Side-chain replacements in a minibinder for a CoA-binding domain protein

The target is a CoA-binding domain-containing protein from Actinomycetota, possibly a single domain of it.

Target sequence: MRERELADKAKVIAVVGASPDIYRPSNTVMRYLVAAGYDVRPVRPGGGTIYGRACVDSLSQIDVPIDIVDVFRNPGALVDVAKEAAQVGAKCLWLQEGLQSAEAARIAREAGLEYVENRCIKKVLNAAG

Starting binder: MSLEMRRRLDRMARLTHAMIQEYNEANPGATMPDPVLQRLIKTFDIIMDILKKDQKEREAAAQ

Predicted structure:
């Protein structure tokens, strides 16, 4: 499965829309990714740490190549996130469950990014092969 | 389930999450799979699933 291959090869995952709220899906997925050994970079305004990882305000503040931009933002933000992911040269734009955007997909693919939509990376990694 | 059982499960969930938080704060920047952390997270998720299912059943009964 292509999504599984992308997740298996990734080392650095930026979680856009990260949250310290344990009831938010981004928090659930992030704690799983941290435990699985990924270099997780939470992106959210307001600073602080989540599961021991320092938050940054934008993708451009991440000082290493980003393998996956894992997105938990509302639909109105998806195009802007796609533009940011393309601008920083991320390898993959990954929209979580319930999120899809034809324009974000177009932006990502034209910039050479792999594109995944409406898929939980945690569930992809937990799928029995 | 009873109110007392729900309260006990809630306390267990909160404690388990606090352990996950403390564990990660003590090991910042770790990039290796961590079976202890994975098992703590699984325990937390199981407790939360029990609580969420009970809440859904209670909401359905209140309608």
């Amino acid at each position: 499965m292509r999504e599984r291959e992308l997740a298996d090869k990734a080392k650095v995952i930026a979680v856009v829309g990260a949250s310290p709220d344990i009831y938010r899906p981004s928090n659930t997925v992030m704690r799983y990714l941290v435990a699985a050994g990924y270099d997780v970079r939470p992106v959210r305004p307001g600073g602080g740490t989540i599961y021991g990882r320092a938050c940054v305000d934008s993708l451009s503040q991440i000082d290493v190549p980003i393998d996956i931009v894992d997105v938990f933002r509302n639909p109105g933000a998806l195009v802007d996130v796609a533009k940011e992911a393309a601008q920083v040269g991320a390898k993959c734009l990954w929209l979580q469950e319930g999120l899809q955007s034809a324009e974000a997909a177009r932006i990502a693919r034209e910039a050479g990014l792999e594109y995944v939509e409406n898929r939980c990376i945690k569930k992809v990694l937990n799928a029995a092969g | 389930m009873s109110l007392e059982m729900r309260r006990r499960l809630d306390r267990m969930a909160r404690l388990t999450h606090a352990m996950i938080q403390e564990y990660n704060e003590a090991n910042p920047g770790a990039t290796m799979p961590d079976p202890v952390l994975q098992r703590l997270i699984k325990t937390f998720d199981i407790i939360m699933d029990i609580l969420k299912k009970d809440q859904k059943e209670r909401e359905a009964a209140a309608q």

All structures and outcomes here are model predictions, so experiments might show something different.

Problem: Binder loop residue Pro33 rests against target Ala36, and its neighbor Asp34 shares a backbone hydrogen bond with target Ala35. What do Pro33Tyr and Asp34Leu do?

Solution: Predicted binding is far weaker, and the model cannot place the binder reliably. Either replacement may disturb the loop's shape. The starting sequence remains the working design.

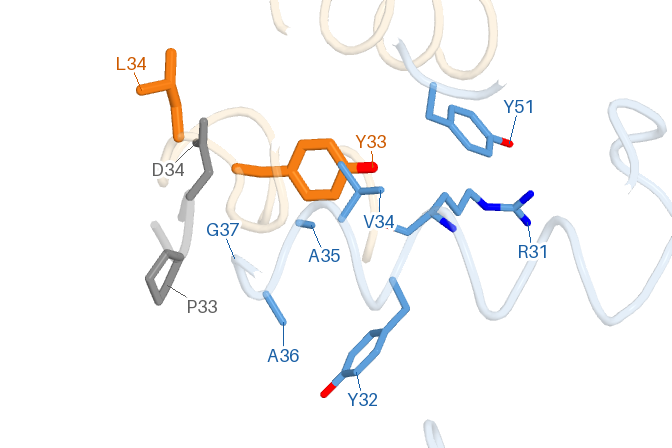
Pro33Tyr and Asp34Leu near target Ala35 and Ala36, with old side chains gray, new ones orange and target residues blue. These views use one predicted model apiece and draw its polar contacts as dashes; the description keeps to bonds found in a majority of the models.

Problem: Binder Pro28 grazes target Gly52. What if Pro28Leu accompanies Asp34Lys, at the backbone link to target Ala35?

Solution: Computed binding drops steeply, leaving no dependable pose. Both steps so far remove Asp34, which suggests it matters, though neither isolates it.

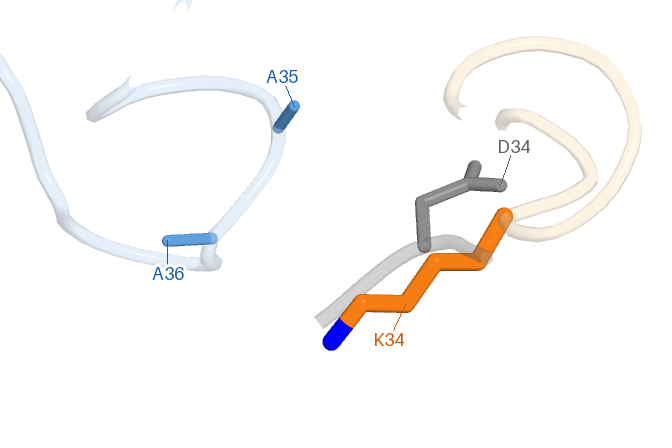
Asp34Lys beside target Ala35 and Ala36.

Problem: On the binder's second helix, Gln38 hydrogen-bonds to the backbone of target Ala35, and Asp45 forms a salt bridge with target Arg31. How do Gln38Arg and Asp45Trp fare?

Solution: The predicted loss is large, and the placement uncertain. Removing an acid and adding positive charge may both suit the target's arginine poorly.

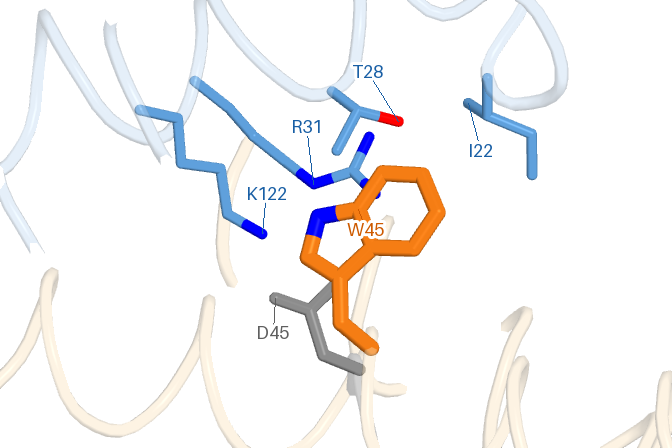
Asp45Trp near target Arg31 and Lys122.

Problem: Gln21, on the binder's first helix, lies against target Tyr51. What follows from Gln21Phe?

Solution: By the model, this variant is much less likely to bind, and it has no trustworthy pose. A rigid ring may not fit where the flexible polar chain did.

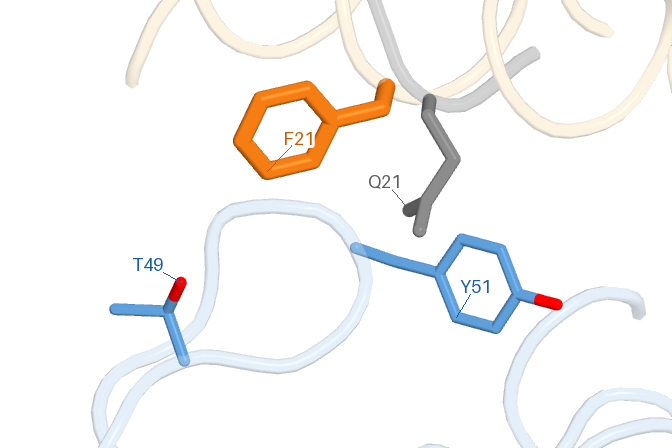
Gln21Phe beside target Thr49 and Tyr51.

Problem: His17, on the same helix, contacts target Ile22 and Tyr51 and hydrogen-bonds to the latter. What about His17Ile?

Solution: Computed binding falls sharply, with no clear placement. Branched isoleucine probably cannot stand in for the flat, polar ring.

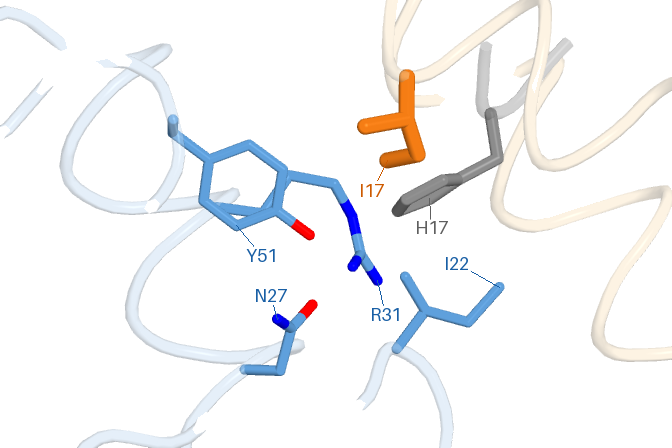
His17Ile near target Ile22 and Tyr51.

Problem: Binder Gln38 bonds to target Ala35, while binder Phe44 presses on target Ile22 and Arg31. What comes of Gln38Asn with Phe44Leu?

Solution: Predicted binding is stronger, and both enter the working design. Asn38 only brushes Ala35, Leu44 keeps Arg31, and binder Leu51 reaches target Tyr23, although the first helix loses contacts with target Tyr51. Smaller side chains may let the helices settle differently.

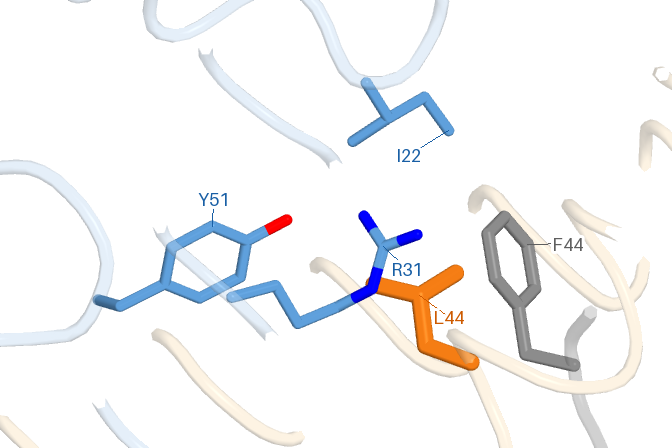
Phe44Leu near target Ile22 and Arg31.

Problem: Binder Asp45 now pairs with target Arg31 and Lys122, and binder Met48 covers target Ile22 and Tyr23. How do Asp45Leu and Met48Val compare?

Solution: Computed binding goes down. Leu45 touches target Arg31 and Tyr32 but cannot form salt bridges, and Val48 trades Ile22 for Arg31. Either change could be responsible.

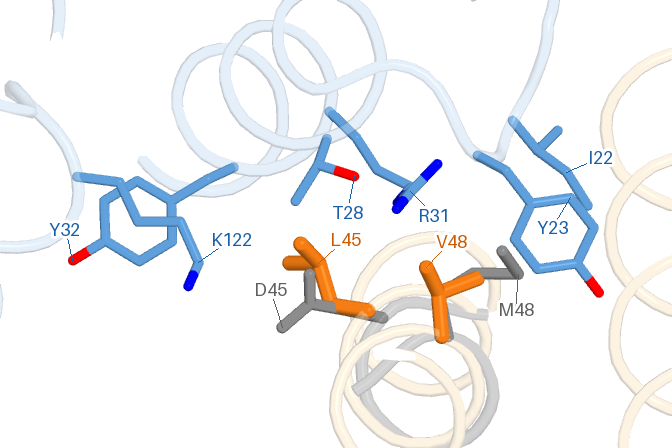
Asp45Leu and Met48Val near target Ile22, Tyr23 and Arg31.

Problem: Binder Asn24 sits against target Gly52, while binder Ile47 has no lasting target contact. What do Asn24Leu and Ile47Leu bring?

Solution: They bring a predicted gain, and both are kept. Leu24 meets target Val34 and Tyr51, and binder Lys52 gains target Tyr23 and a hydrogen bond to target Thr28. Leu47 stays off the interface, so hydrophobic packing by Leu24 is the likelier cause, though it is not tested alone.

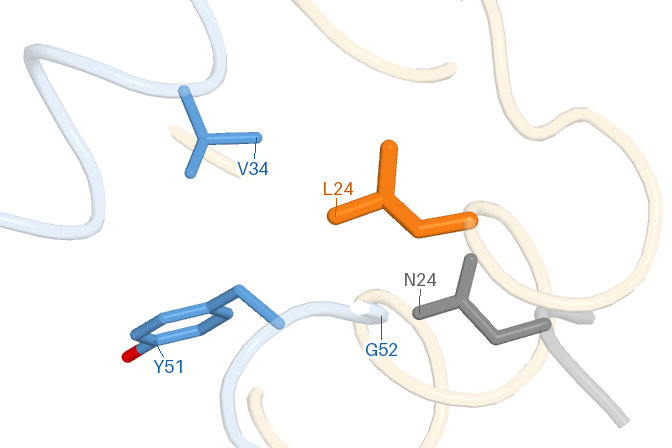
Asn24Leu beside target Val34, Tyr51 and Gly52.

Problem: In the first helix, binder Asp10 hydrogen-bonds to target Tyr23, and binder Ala13 skims target Ile22. What happens with Asp10Trp and Ala13Val?

Solution: Predicted binding is much weaker. Trp10 leans on Tyr23 without the hydrogen bond, and Val13 still hardly reaches Ile22. The binder shifts, perhaps from the added bulk, and its His17 and Gln21 lose interactions with target Tyr51.

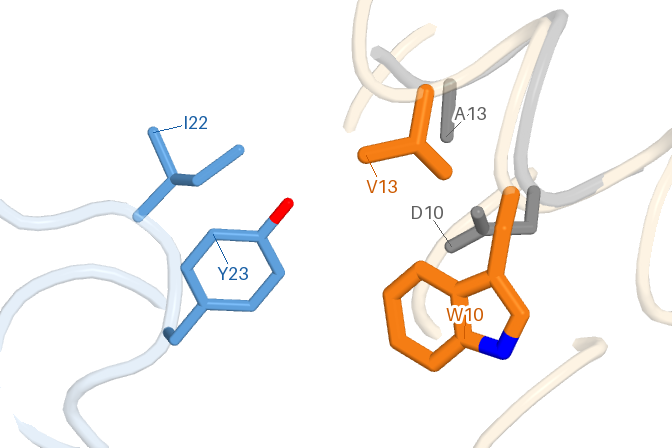
Asp10Trp and Ala13Val beside target Ile22 and Tyr23.

Problem: Suppose Asp10Ala replaces that partner of target Tyr23, while Gln55His changes a binder position with no stable contact. What results?

Solution: The result is a predicted loss. Ala10 scarcely meets Tyr23, and binder Leu51 and Lys52 let go of it too, suggesting a looser hold around that ring.

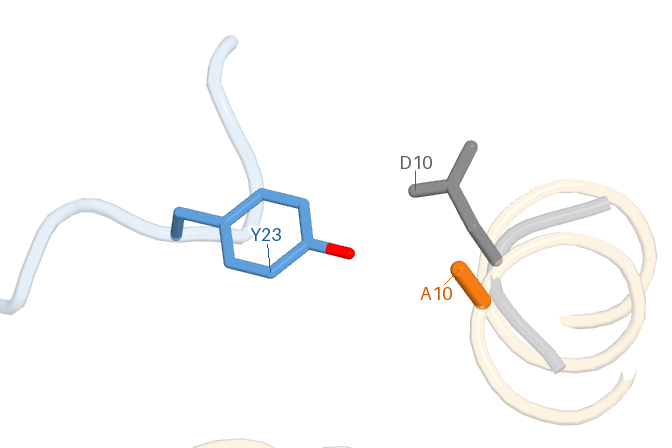
Asp10Ala beside target Tyr23.

Problem: What does Asp10Gly do alone, at the same hydrogen bond to target Tyr23?

Solution: Computed binding declines. Gly10 makes no lasting contact, which supports a role for the aspartate's bond, although glycine may also loosen the helix.

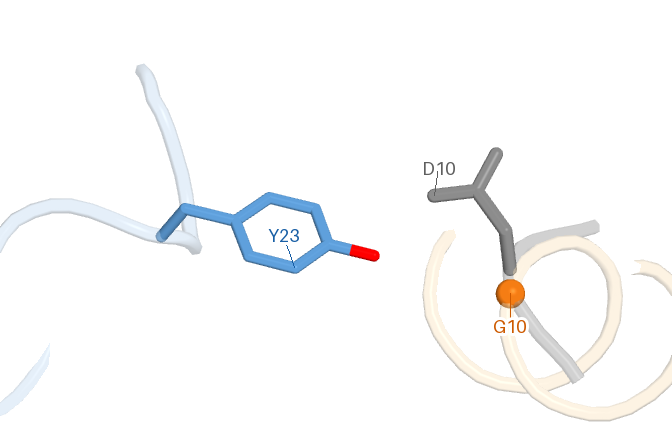
Asp10Gly beside target Tyr23.

Problem: Binder Gln21 touches target Tyr51 and bonds to its backbone, and binder Leu44 lies on target Arg31. What about Gln21Glu with Leu44Phe?

Solution: The model rates this pair less likely to bind. Glu21 keeps the glutamine's contacts and Phe44 adds target Ile22, so the contacts do not explain the result.

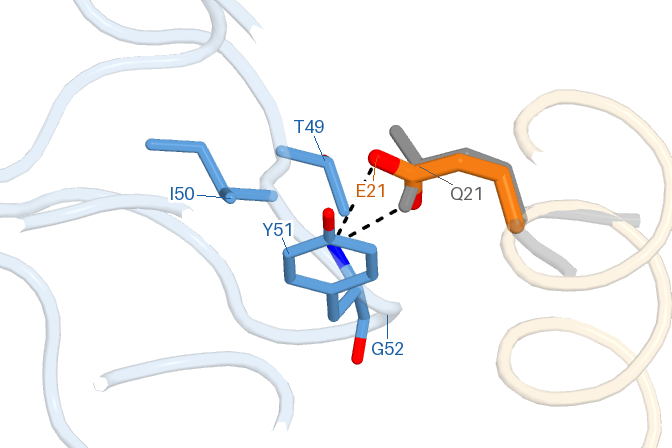
Gln21Glu near target Ile50 and Tyr51.

Problem: Target Ile22 and Tyr23 meet binder Arg14 faintly and binder Met48 closely. How do Arg14Tyr and Met48Ala fare?

Solution: A large predicted loss follows. Tyr14 settles against both target residues, but Ala48 retains only Tyr23. Losing methionine's long nonpolar chain may outweigh the new packing.

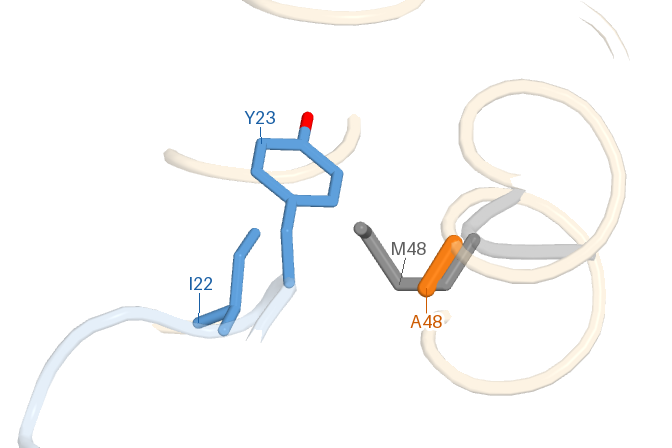
Met48Ala beside target Ile22 and Tyr23.

Problem: What does Gln21Glu do by itself, where the glutamine holds target Tyr51?

Solution: Computed binding goes up, and Glu21 joins the working design. Its contacts are unchanged, so the benefit may be electrostatic. This also points to Leu44Phe as the liability in the earlier pair.

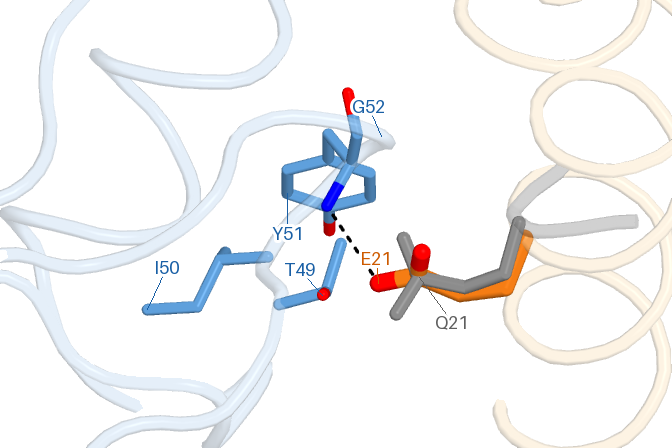
Gln21Glu near target Thr49, Ile50 and Tyr51.

Problem: Binder Pro33 now just brushes target Ala35, and binder Asp49 has no regular target partner. What comes of Pro33Ser and Asp49Ala?

Solution: The design is more likely to bind, by the model, and both carry forward. Neither new residue holds the target, and binder Leu37 leaves Ala35, so the contacts offer no explanation.

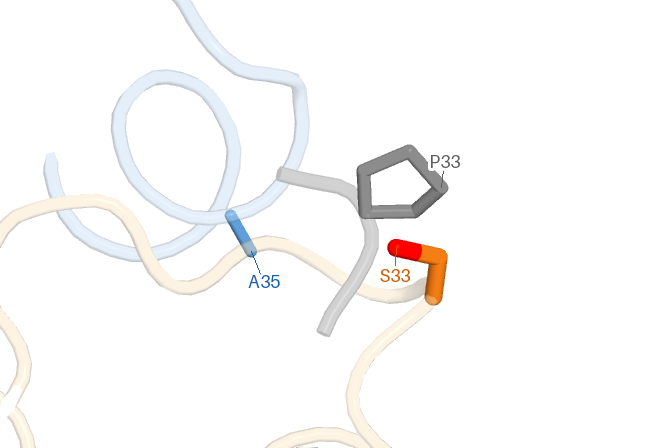
Pro33Ser near target Ala35.

Problem: Binder Arg14 grazes target Ile22 and Tyr23, as binder Glu25 does target Thr49 and Gly52. What do Arg14Lys and Glu25Asp do?

Solution: Predicted binding is about the same, and neither is adopted. Lys14 skims Ile22 and Asp25 skims Gly52. Swaps that preserve charge at the rim probably matter little.

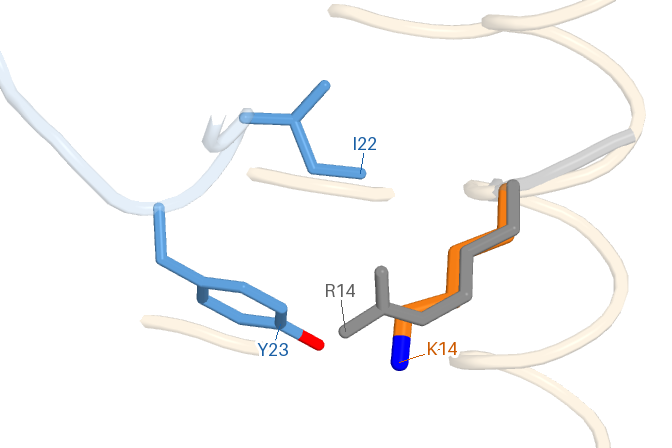
Arg14Lys near target Ile22 and Tyr23.

Problem: Binder His17 lies against target Ile22 and Tyr51, and binder Leu44 against target Arg31. What follows from His17Gln and Leu44Asp?

Solution: Computed binding goes far down, even though Gln17 hydrogen-bonds to Tyr51 and Asp44 forms a salt bridge with Arg31. Binder positions 17 and 24 stop packing against Tyr51, and the polar links may not repay that.

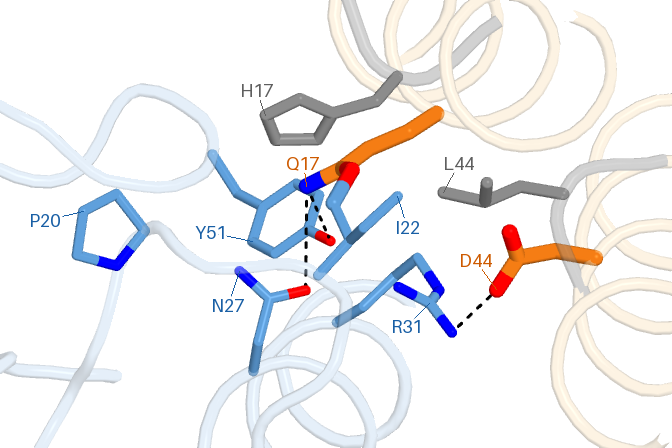
His17Gln and Leu44Asp near target Ile22, Arg31 and Tyr51.

Problem: Binder Ile41 rests on target Arg31 and Ala35. What if Ile41Asp accompanies His17Ile, at the contact with target Ile22 and Tyr51?

Solution: Predicted binding weakens greatly. Asp41 pairs with Arg31, but binder Ile17, Ile20 and Leu24 all lack contact with Tyr51. Again, a salt bridge seems a poor exchange for packing, though His17Ile alone was already costly.

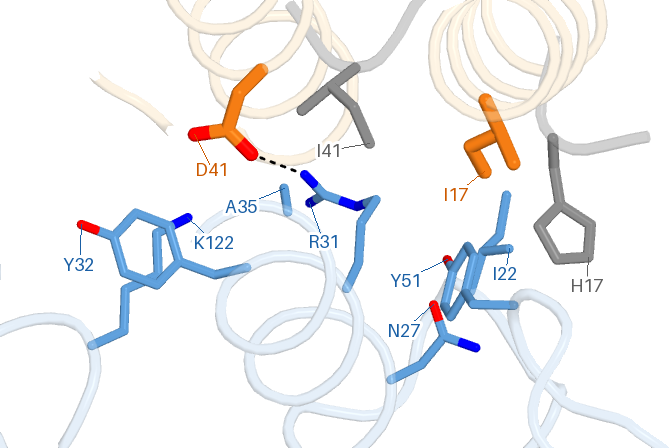
His17Ile and Ile41Asp near target Ile22, Arg31 and Tyr51.

Problem: Binder Pro28 now lightly touches target Arg53. What about Pro28Ala?

Solution: Computed binding is essentially unchanged, and the working design keeps proline. Ala28 has no persistent contact, suggesting this loop position contributes little.

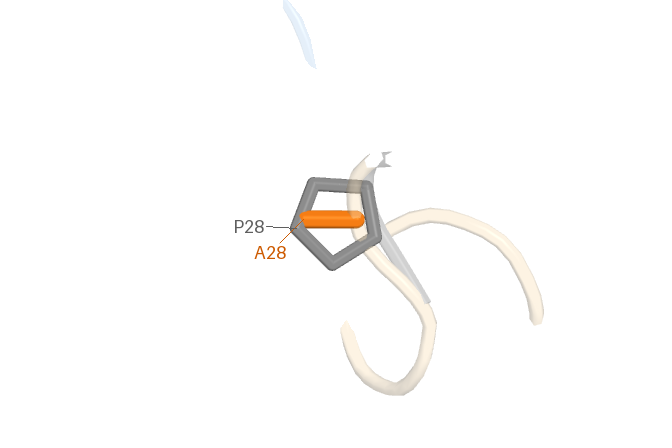
Pro28Ala in the binder's loop.

The best design overall carries Gln21Glu, Asn24Leu, Pro33Ser, Gln38Asn, Phe44Leu, Ile47Leu and Asp49Ala. Its predicted binding is far stronger than at the start, and its interface is modelled with confidence.

Final binder: MSLEMRRRLDRMARLTHAMIEEYLEANPGATMSDPVLNRLIKTLDILMAILKKDQKEREAAAQ

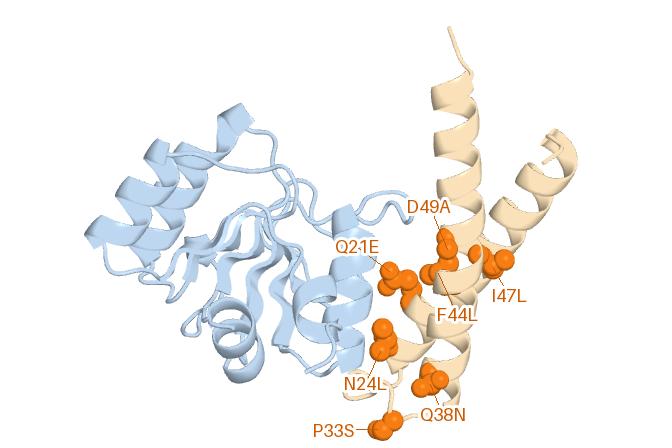
The final complex, with the target pale blue, the binder pale orange and the replaced side chains as orange spheres.

The predictions favor a binder whose first helix surrounds target Tyr51 with histidine at 17, hydrophobic side chains at 20 and 24, and glutamate at 21 bonding to the tyrosine's backbone. Around target Arg31, they favor aliphatic binder residues at 41 and 44, with the salt bridge coming from Asp45. Target Tyr23 takes a hydrogen bond from binder Asp10 and packing from binder Met48, Leu51 and Lys52, while binder Met32 makes a backbone link to target Ala35.

Single replacements argue against glycine at binder position 10, isoleucine at 17 and phenylalanine at 21. Paired replacements, where blame is less certain, argue against acids at 41 or 44, phenylalanine at 44, shortening Met48, and giving up Asp34 or Asp45.